Student: The target is nucleic acid binding protein 2 from Sarcopterygii: LLKMTTETFVKDIKPGLKNLNVIFIVLETEQRNISKTKDGHEVRTCKVADKTGSINISVWDDIGSLIQPGDIIRLTKGYASVFKGCLTLYTGRGGDLQKIGE

The starting nanobody, numbered sequentially, is: QVQLVESGGGSVQPGESLRLSCQASGRISDLSGVAWYRQAPGKQRELVARISSTGSPAYGDSAWGRFTISRDNTRNTVYLQMTSLNVEDTAVYYCNGERYLGLSRFNYEEYWGRGTQVTVSS

Predicted starting complex, target first:
Amino acid sequence: LLKMTTETFVKDIKPGLKNLNVIFIVLETEQRNISKTKDGHEVRTCKVADKTGSINISVWDDIGSLIQPGDIIRLTKGYASVFKGCLTLYTGRGGDLQKIGE
Amino acid sequence: QVQLVESGGGSVQPGESLRLSCQASGRISDLSGVAWYRQAPGKQRELVARISSTGSPAYGDSAWGRFTISRDNTRNTVYLQMTSLNVEDTAVYYCNGERYLGLSRFNYEEYWGRGTQVTVSS
Repeated sequence: LLKMTTETFVKDIKPGLKNLNVIFIVLETEQRNISKTKDGHEVRTCKVADKTGSINISVWDDIGSLIQPGDIIRLTKGYASVFKGCLTLYTGRGGDLQKIGE
Repeated sequence: QVQLVESGGGSVQPGESLRLSCQASGRISDLSGVAWYRQAPGKQRELVARISSTGSPAYGDSAWGRFTISRDNTRNTVYLQMTSLNVEDTAVYYCNGERYLGLSRFNYEEYWGRGTQVTVSS
């Protein structure tokens, strides 16, 4: 029997949660404040939301250019951590981001 | 599939300069980033420099202040200009390219060249 996927509302996301499944709409794609990993990858945050709240999501390199404000995206196997004082979602290993609407 | 071919390696004396080239078989502008890594005998491979698809450079600790990465989309080539070389820079230098296939940072193709030897000795 396949396990059913249960989406988490933004309001219920807390630091340290893993294996998160979240559906959200993209509000902003930040282009100015770019950080870099030790391997030289550029990392930006994007602001996303559902009807319960907003949260940041980390995007790498030019992945942010593949999404636009208004896109509806499903994150699977995400995790949440605080980055620079803001709760931020990350794609976990084995996870995915899928555009499912707009 | 993208093939990456490095050139420009060789033997030099301390204090000299070399320019490495990495030429791509496909359009280098289609890669999300191109990087130079190096591996000396007995050491782990380490980042030397990375250049993003928009031309923004990043440097590893060993390269800071001495090396410059640049990209020429017309020649489909990424360069690593190395100056003030010392014995510790002796390594095989590899070109690496990445292309994302979707929105997950884990969904990408990765390409490696065969490497070019740089040897710095008196």

Tutor: The structures are computed rather than measured, so every effect on binding is a prediction.

Student: In the first trial, is binder Arg105 to Val a gain or a loss?

Tutor: A large predicted loss. Arg105, in the CDR3 loop, lies against target Trp60; with valine, no reliable binding pose emerges. Arginine can stack on an aromatic ring, which valine is probably too short to do.

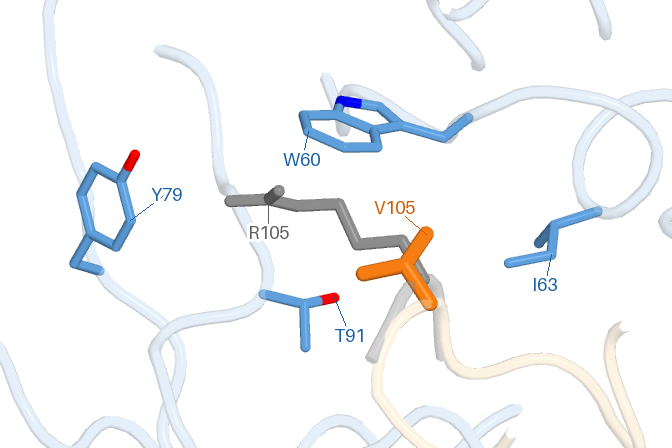
Arg105 to Val near target Trp60 and Tyr79, with the old side chain gray, the new orange and target residues blue. Only one of the repeated predictions is pictured each time, with dashes for its possible hydrogen bonds; some don't hold up in repeat predictions, and the text doesn't count them.

Student: What's the verdict on Arg50 to His, in CDR2?

Tutor: Strongly unfavourable, as modelled. Arg50 hydrogen-bonds to the backbone of target Asp39 and rests on Gly40 and His41. Histidine may lack that reach, and the complex becomes uncertain.

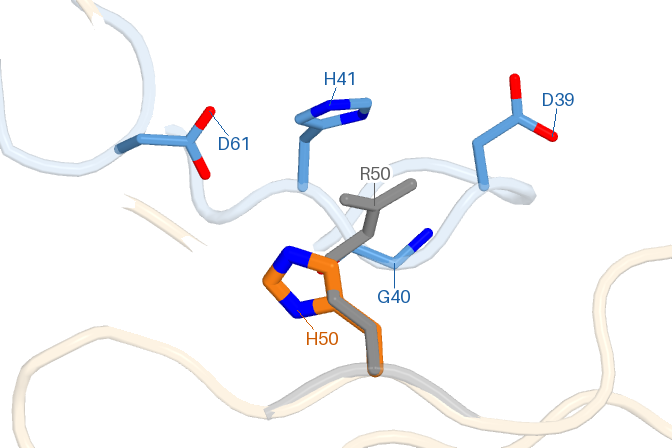
Arg50 to His, overlaid on the earlier pose, near target Asp39, Gly40 and His41.

Student: Does Arg105 to Leu weaken the hold?

Tutor: Yes, the predicted hold falls sharply, again without a dependable pose. Hydrophobic bulk alone apparently cannot replace arginine against target Trp60.

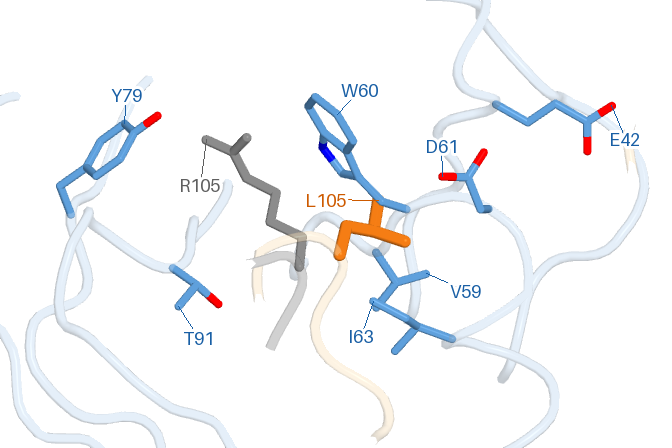
Arg105 to Leu, overlaid on the earlier pose, near target Trp60 and Tyr79.

Student: Arg50 to Tyr, Ser52 to Glu and Glu98 to Thr together: tighter, looser or the same?

Tutor: Much looser, by prediction, with no trustworthy pose. The original Arg50 and Glu98 hydrogen-bond to target Asp39 and His41 respectively, while Ser52 grazes Glu42. Losing those bonds or adding acid beside Glu42 could each hurt.

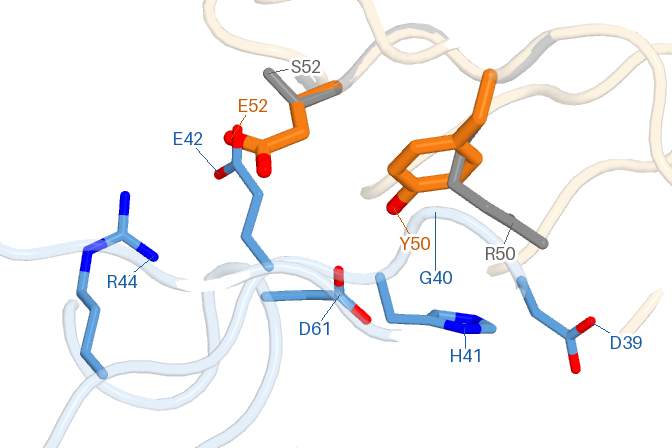
Arg50 to Tyr and Ser52 to Glu, overlaid on the earlier pose, near target Asp39, His41 and Glu42.

Student: Are Ser32 to Gly, Leu103 to Ile and Arg105 to Asn a gain or a loss?

Tutor: A large computed loss. Position 32, in CDR1, still skims target Asp62. Position 103 trades target Ile63 and Leu66 for Ile73 and Lys99, and Asn105 bonds to Trp60's backbone. Binder Ser53 gains a hydrogen bond to Asp62, but Pro57 and Tyr100 lose theirs to Lys36 and Asp61. No single change can be blamed.

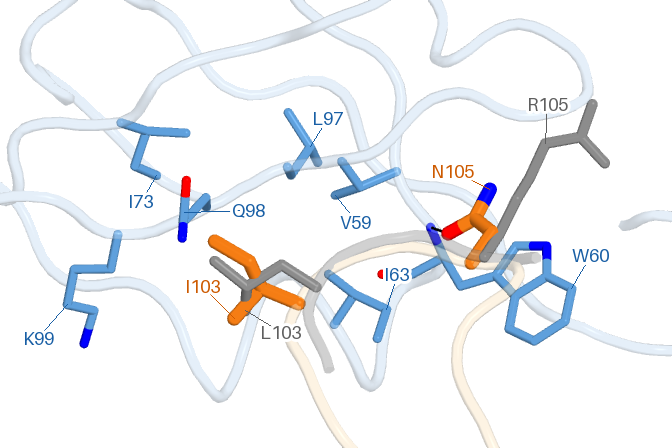
Leu103 to Ile and Arg105 to Asn near target Trp60, Ile63 and Ile73.

Student: What's the verdict on Ser32 to Ala?

Tutor: Neutral, with predicted binding about unchanged. Alanine brushes target Asp61 as well as Asp62, so the hydroxyl seems dispensable here. The starting nanobody remains the best design so far.

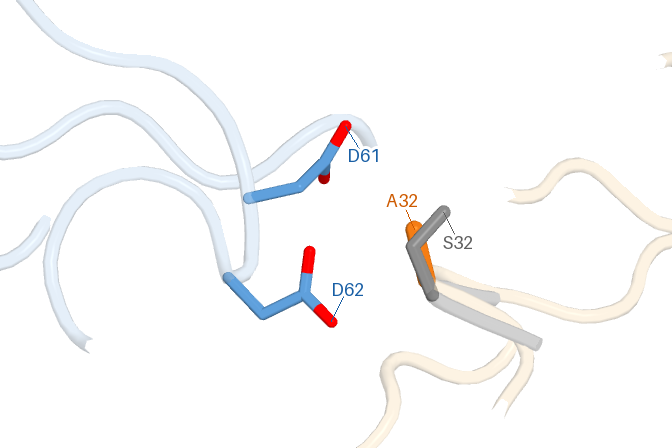
Ser32 to Ala beside target Asp61 and Asp62.

Student: Do Glu98 to Arg, Gly102 to Ser and Leu103 to Trp, all in CDR3, reduce the hold?

Tutor: No, the modelled hold becomes firmer, and all three carry forward. Arg98 touches target His41 without the former hydrogen bond, but removes a negative charge near Asp61. Where glycine grazed Ile63, Ser102 bonds to Asp96. Trp103 keeps leucine's contacts with Ile63, Leu66, Ile67 and Leu97, adding Ile73 and Lys99, as suits a broad ring on a hydrophobic patch. Binder Ser104 also gains a bond to Asp96, and Arg105 to Tyr79 and Thr91. The credit cannot be divided.

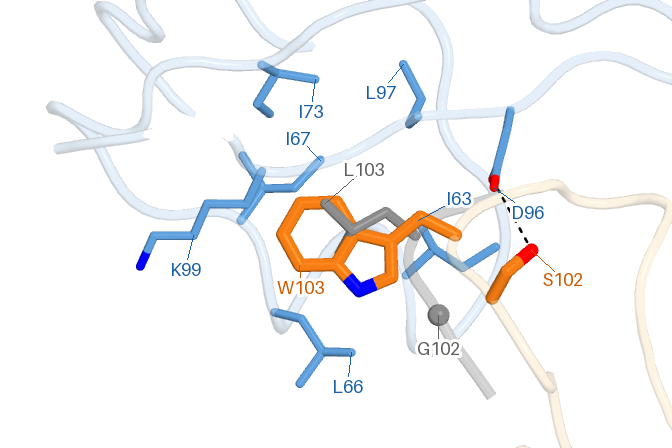
Leu103 to Trp and Gly102 to Ser among target Ile63, Ile73, Asp96 and Leu97.

Student: Ser32 to His: tighter, looser or the same?

Tutor: Far looser in the prediction. Both residues press on target Asp62, and binder Ser56 even gains a bond to Glu42. The contacts don't explain the drop, though crowding is possible.

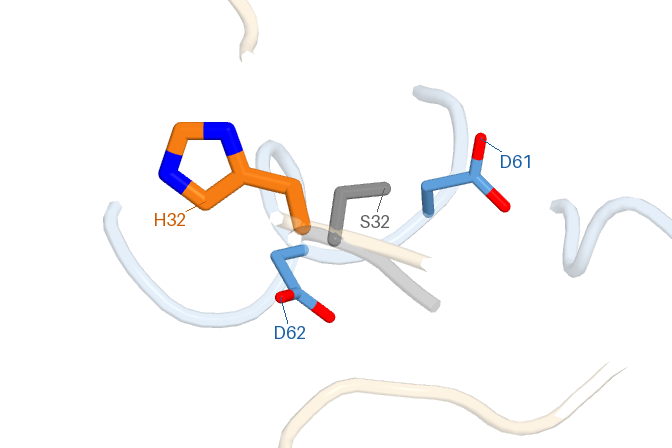
Ser32 to His beside target Asp61 and Asp62.

Student: Is Ser102 to Asn a gain or a loss?

Tutor: A large expected loss. Asparagine keeps the hydrogen bond to target Asp96 and leans against it, but binder Ser104 loses its backbone bond there. The larger side chain may disturb the loop.

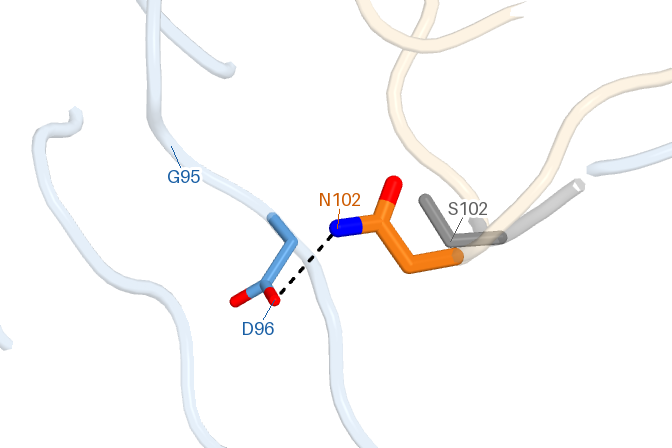
Ser102 to Asn near target Gly95 and Asp96.

Student: What's the verdict on Ser104 to Gly?

Tutor: Favourable: predicted binding improves, making this the best design so far. Serine's bond to target Gly95 and packing on Asp96 go, while the backbone bond to Asp96 stays. Binder Trp103 now pairs backbones with Leu97, and Arg98 bonds to His41. Glycine's flexibility may let the loop settle better.

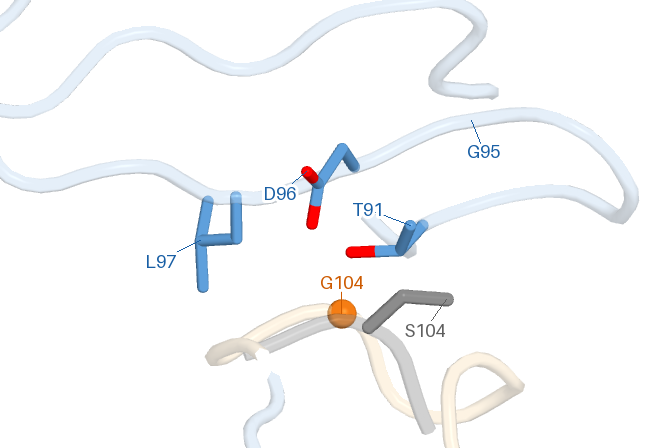
Ser104 to Gly near target Gly95, Asp96 and Leu97.

Student: Does Ser32 to Val loosen the hold?

Tutor: Yes, the computed hold is greatly reduced. Valine contacts target Asp61 as well as Asp62, and despite a new backbone bond from binder Gly104 to Leu97, Arg105 loses its bonds to Tyr79 and Thr91. Together with alanine and histidine, this suggests only small residues fit.

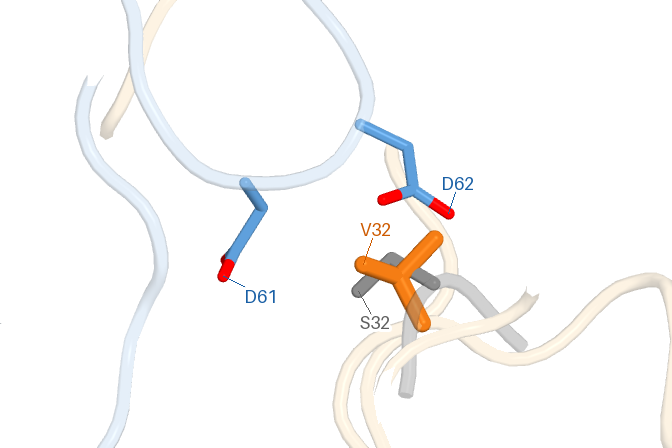
Ser32 to Val beside target Asp61 and Asp62.

Student: Tyr100 to Phe, Ser102 to Lys and Phe106 to Ile: tighter, looser or the same?

Tutor: Predicted to be much looser, with no settled pose. The changes remove the hydroxyls that bond to target Asp61 and Asp96, and the ring lying on Gly92 and Arg93. Any of these might matter.

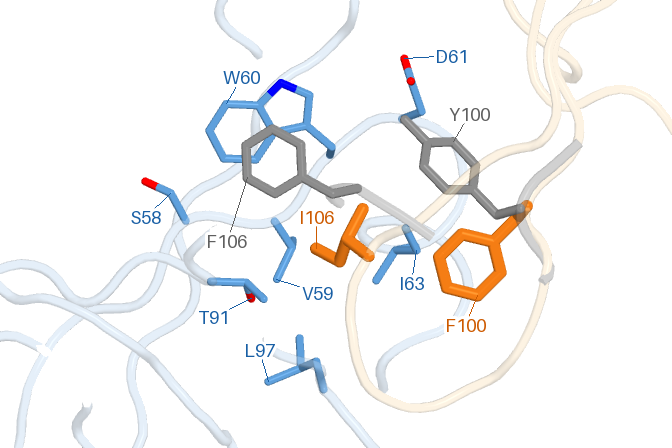
Phe106 to Ile and Tyr100 to Phe, overlaid on the earlier pose, near target Asp61, Ile63 and Thr91.

Student: Is Ser52 to Glu alone a gain or a loss?

Tutor: A predicted loss. Serine only grazes target Glu42, whereas glutamate presses against it and sits near Asp61 and Asp62, so repulsion is likely. Binder Arg105 also loses its bonds to Tyr79 and Thr91.

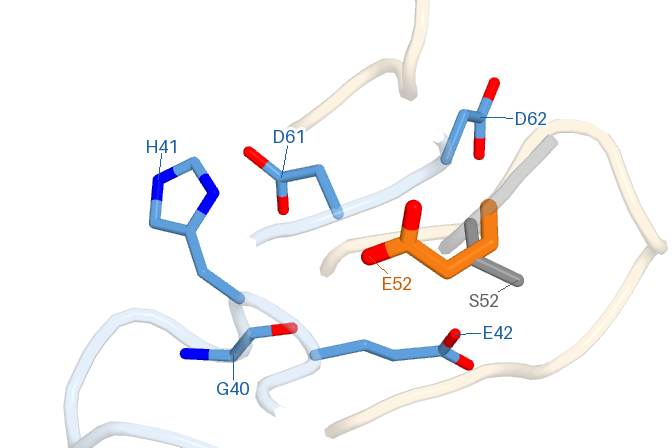
Ser52 to Glu near target Glu42, Asp61 and Asp62.

Student: What's the verdict on Ser52 to Ile with Tyr100 to Leu?

Tutor: Very unfavourable in the model, which gives no convincing pose. Leucine lacks tyrosine's ring against target Asp61 and Ile63 and its hydrogen bond to Asp61, while isoleucine brings nonpolar bulk toward Glu42. Either could be responsible.

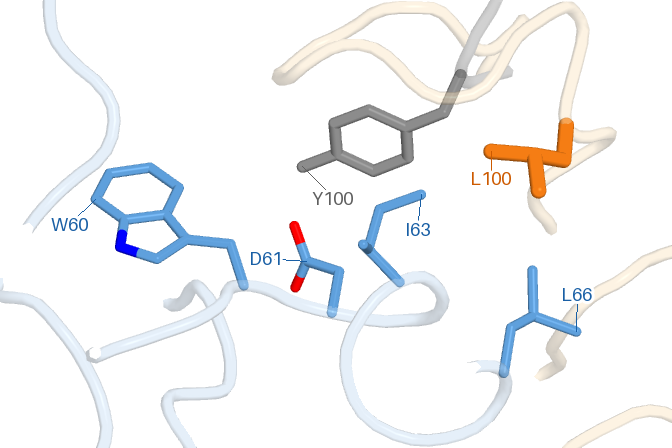
Tyr100 to Leu near target Asp61 and Ile63.

Student: Does Ser102 to Asp reduce the hold?

Tutor: Yes, the expected hold drops steeply, and the pose is uncertain. Serine's hydrogen bond to target Asp96 would give way to acid facing acid. Since neutral asparagine also fares badly, size may matter alongside charge.

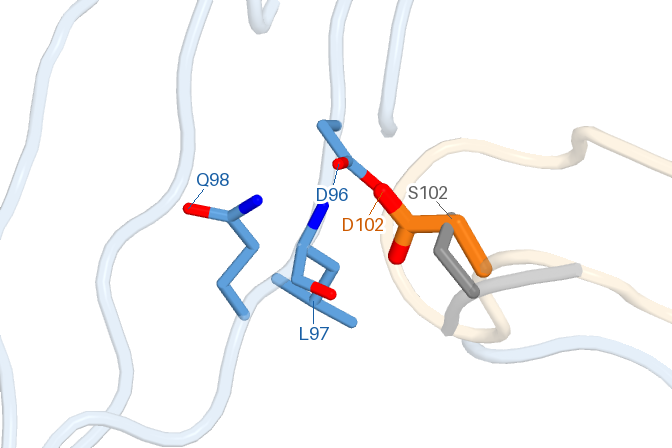
Ser102 to Asp, overlaid on the earlier pose, near target Asp96 and Leu97.

Student: Phe106 to Leu: tighter, looser or the same?

Tutor: Much looser, as computed. Leucine keeps target Arg93 but loses Gly92. Binder Arg105 gains a backbone bond to Thr91, while Trp103 loses its pairing with Leu97. A flat ring probably covers this loop better.

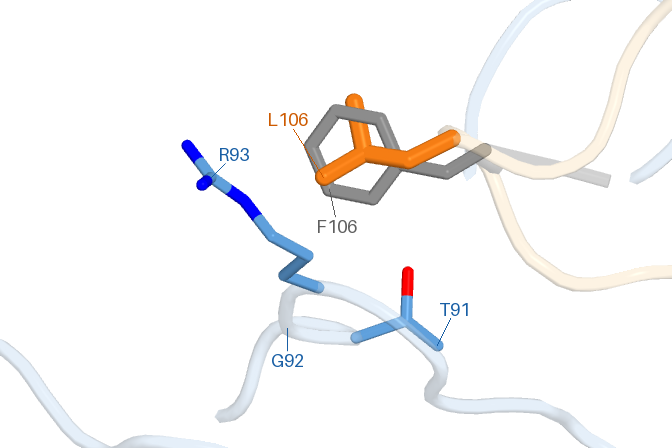
Phe106 to Leu near target Gly92 and Arg93.

Student: Are Pro57 to Gly and Phe106 to Tyr a gain or a loss?

Tutor: A predicted gain, and both are kept. Gly57, in CDR2, preserves the backbone bond to target Lys36, and Tyr106 still covers Gly92 and Arg93. Binder Arg105 loses a bond to Thr91's backbone. These contacts don't explain the improvement or show which change supplies it.

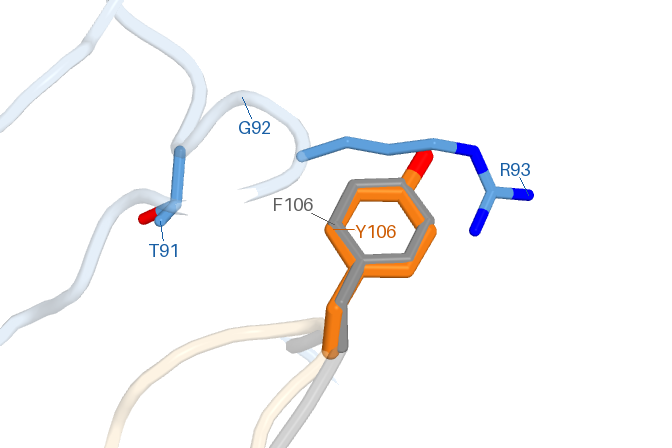
Phe106 to Tyr near target Gly92 and Arg93.

Student: Which design is best overall?

Tutor: That last one, predicted to bind far better than the start, with a confidently modelled interface. It carries Gly57, Arg98, Ser102, Trp103, Gly104 and Tyr106: QVQLVESGGGSVQPGESLRLSCQASGRISDLSGVAWYRQAPGKQRELVARISSTGSGAYGDSAWGRFTISRDNTRNTVYLQMTSLNVEDTAVYYCNGRRYLSWGRYNYEEYWGRGTQVTVSS

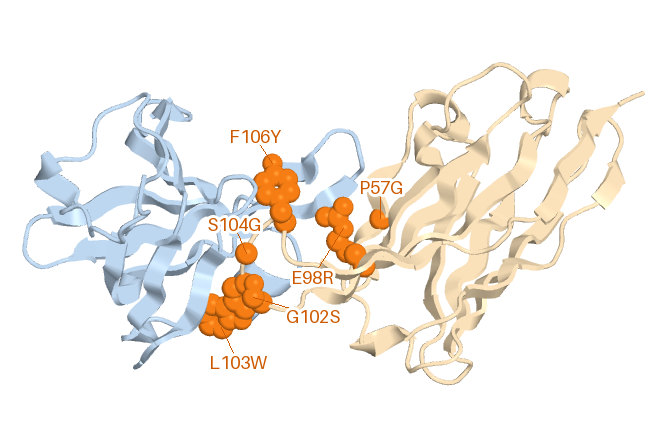
The final complex, target pale blue and binder pale orange, with side chains that differ from the start as orange spheres.

Student: What does this target want from a binder?

Tutor: The predictions favour a CDR3 with Trp103 on the hydrophobic patch around target Ile63 and Leu97, Arg105 on Trp60, and an aromatic at 106 over Gly92 and Arg93. Small Ser102 and Gly104 suit the backbone-rich fit beside Asp96. Tyr100 and Arg98 engage target Asp61, the latter through a salt bridge, though neither is changed alone. In CDR2, they favour Arg50 reaching Asp39, with position 57's backbone meeting Lys36.

They disfavour bulk at binder positions 32 and 102, acids at 52 and 102 facing the target's own acids, shorter replacements for Arg50 or Arg105, and losing the ring at 106.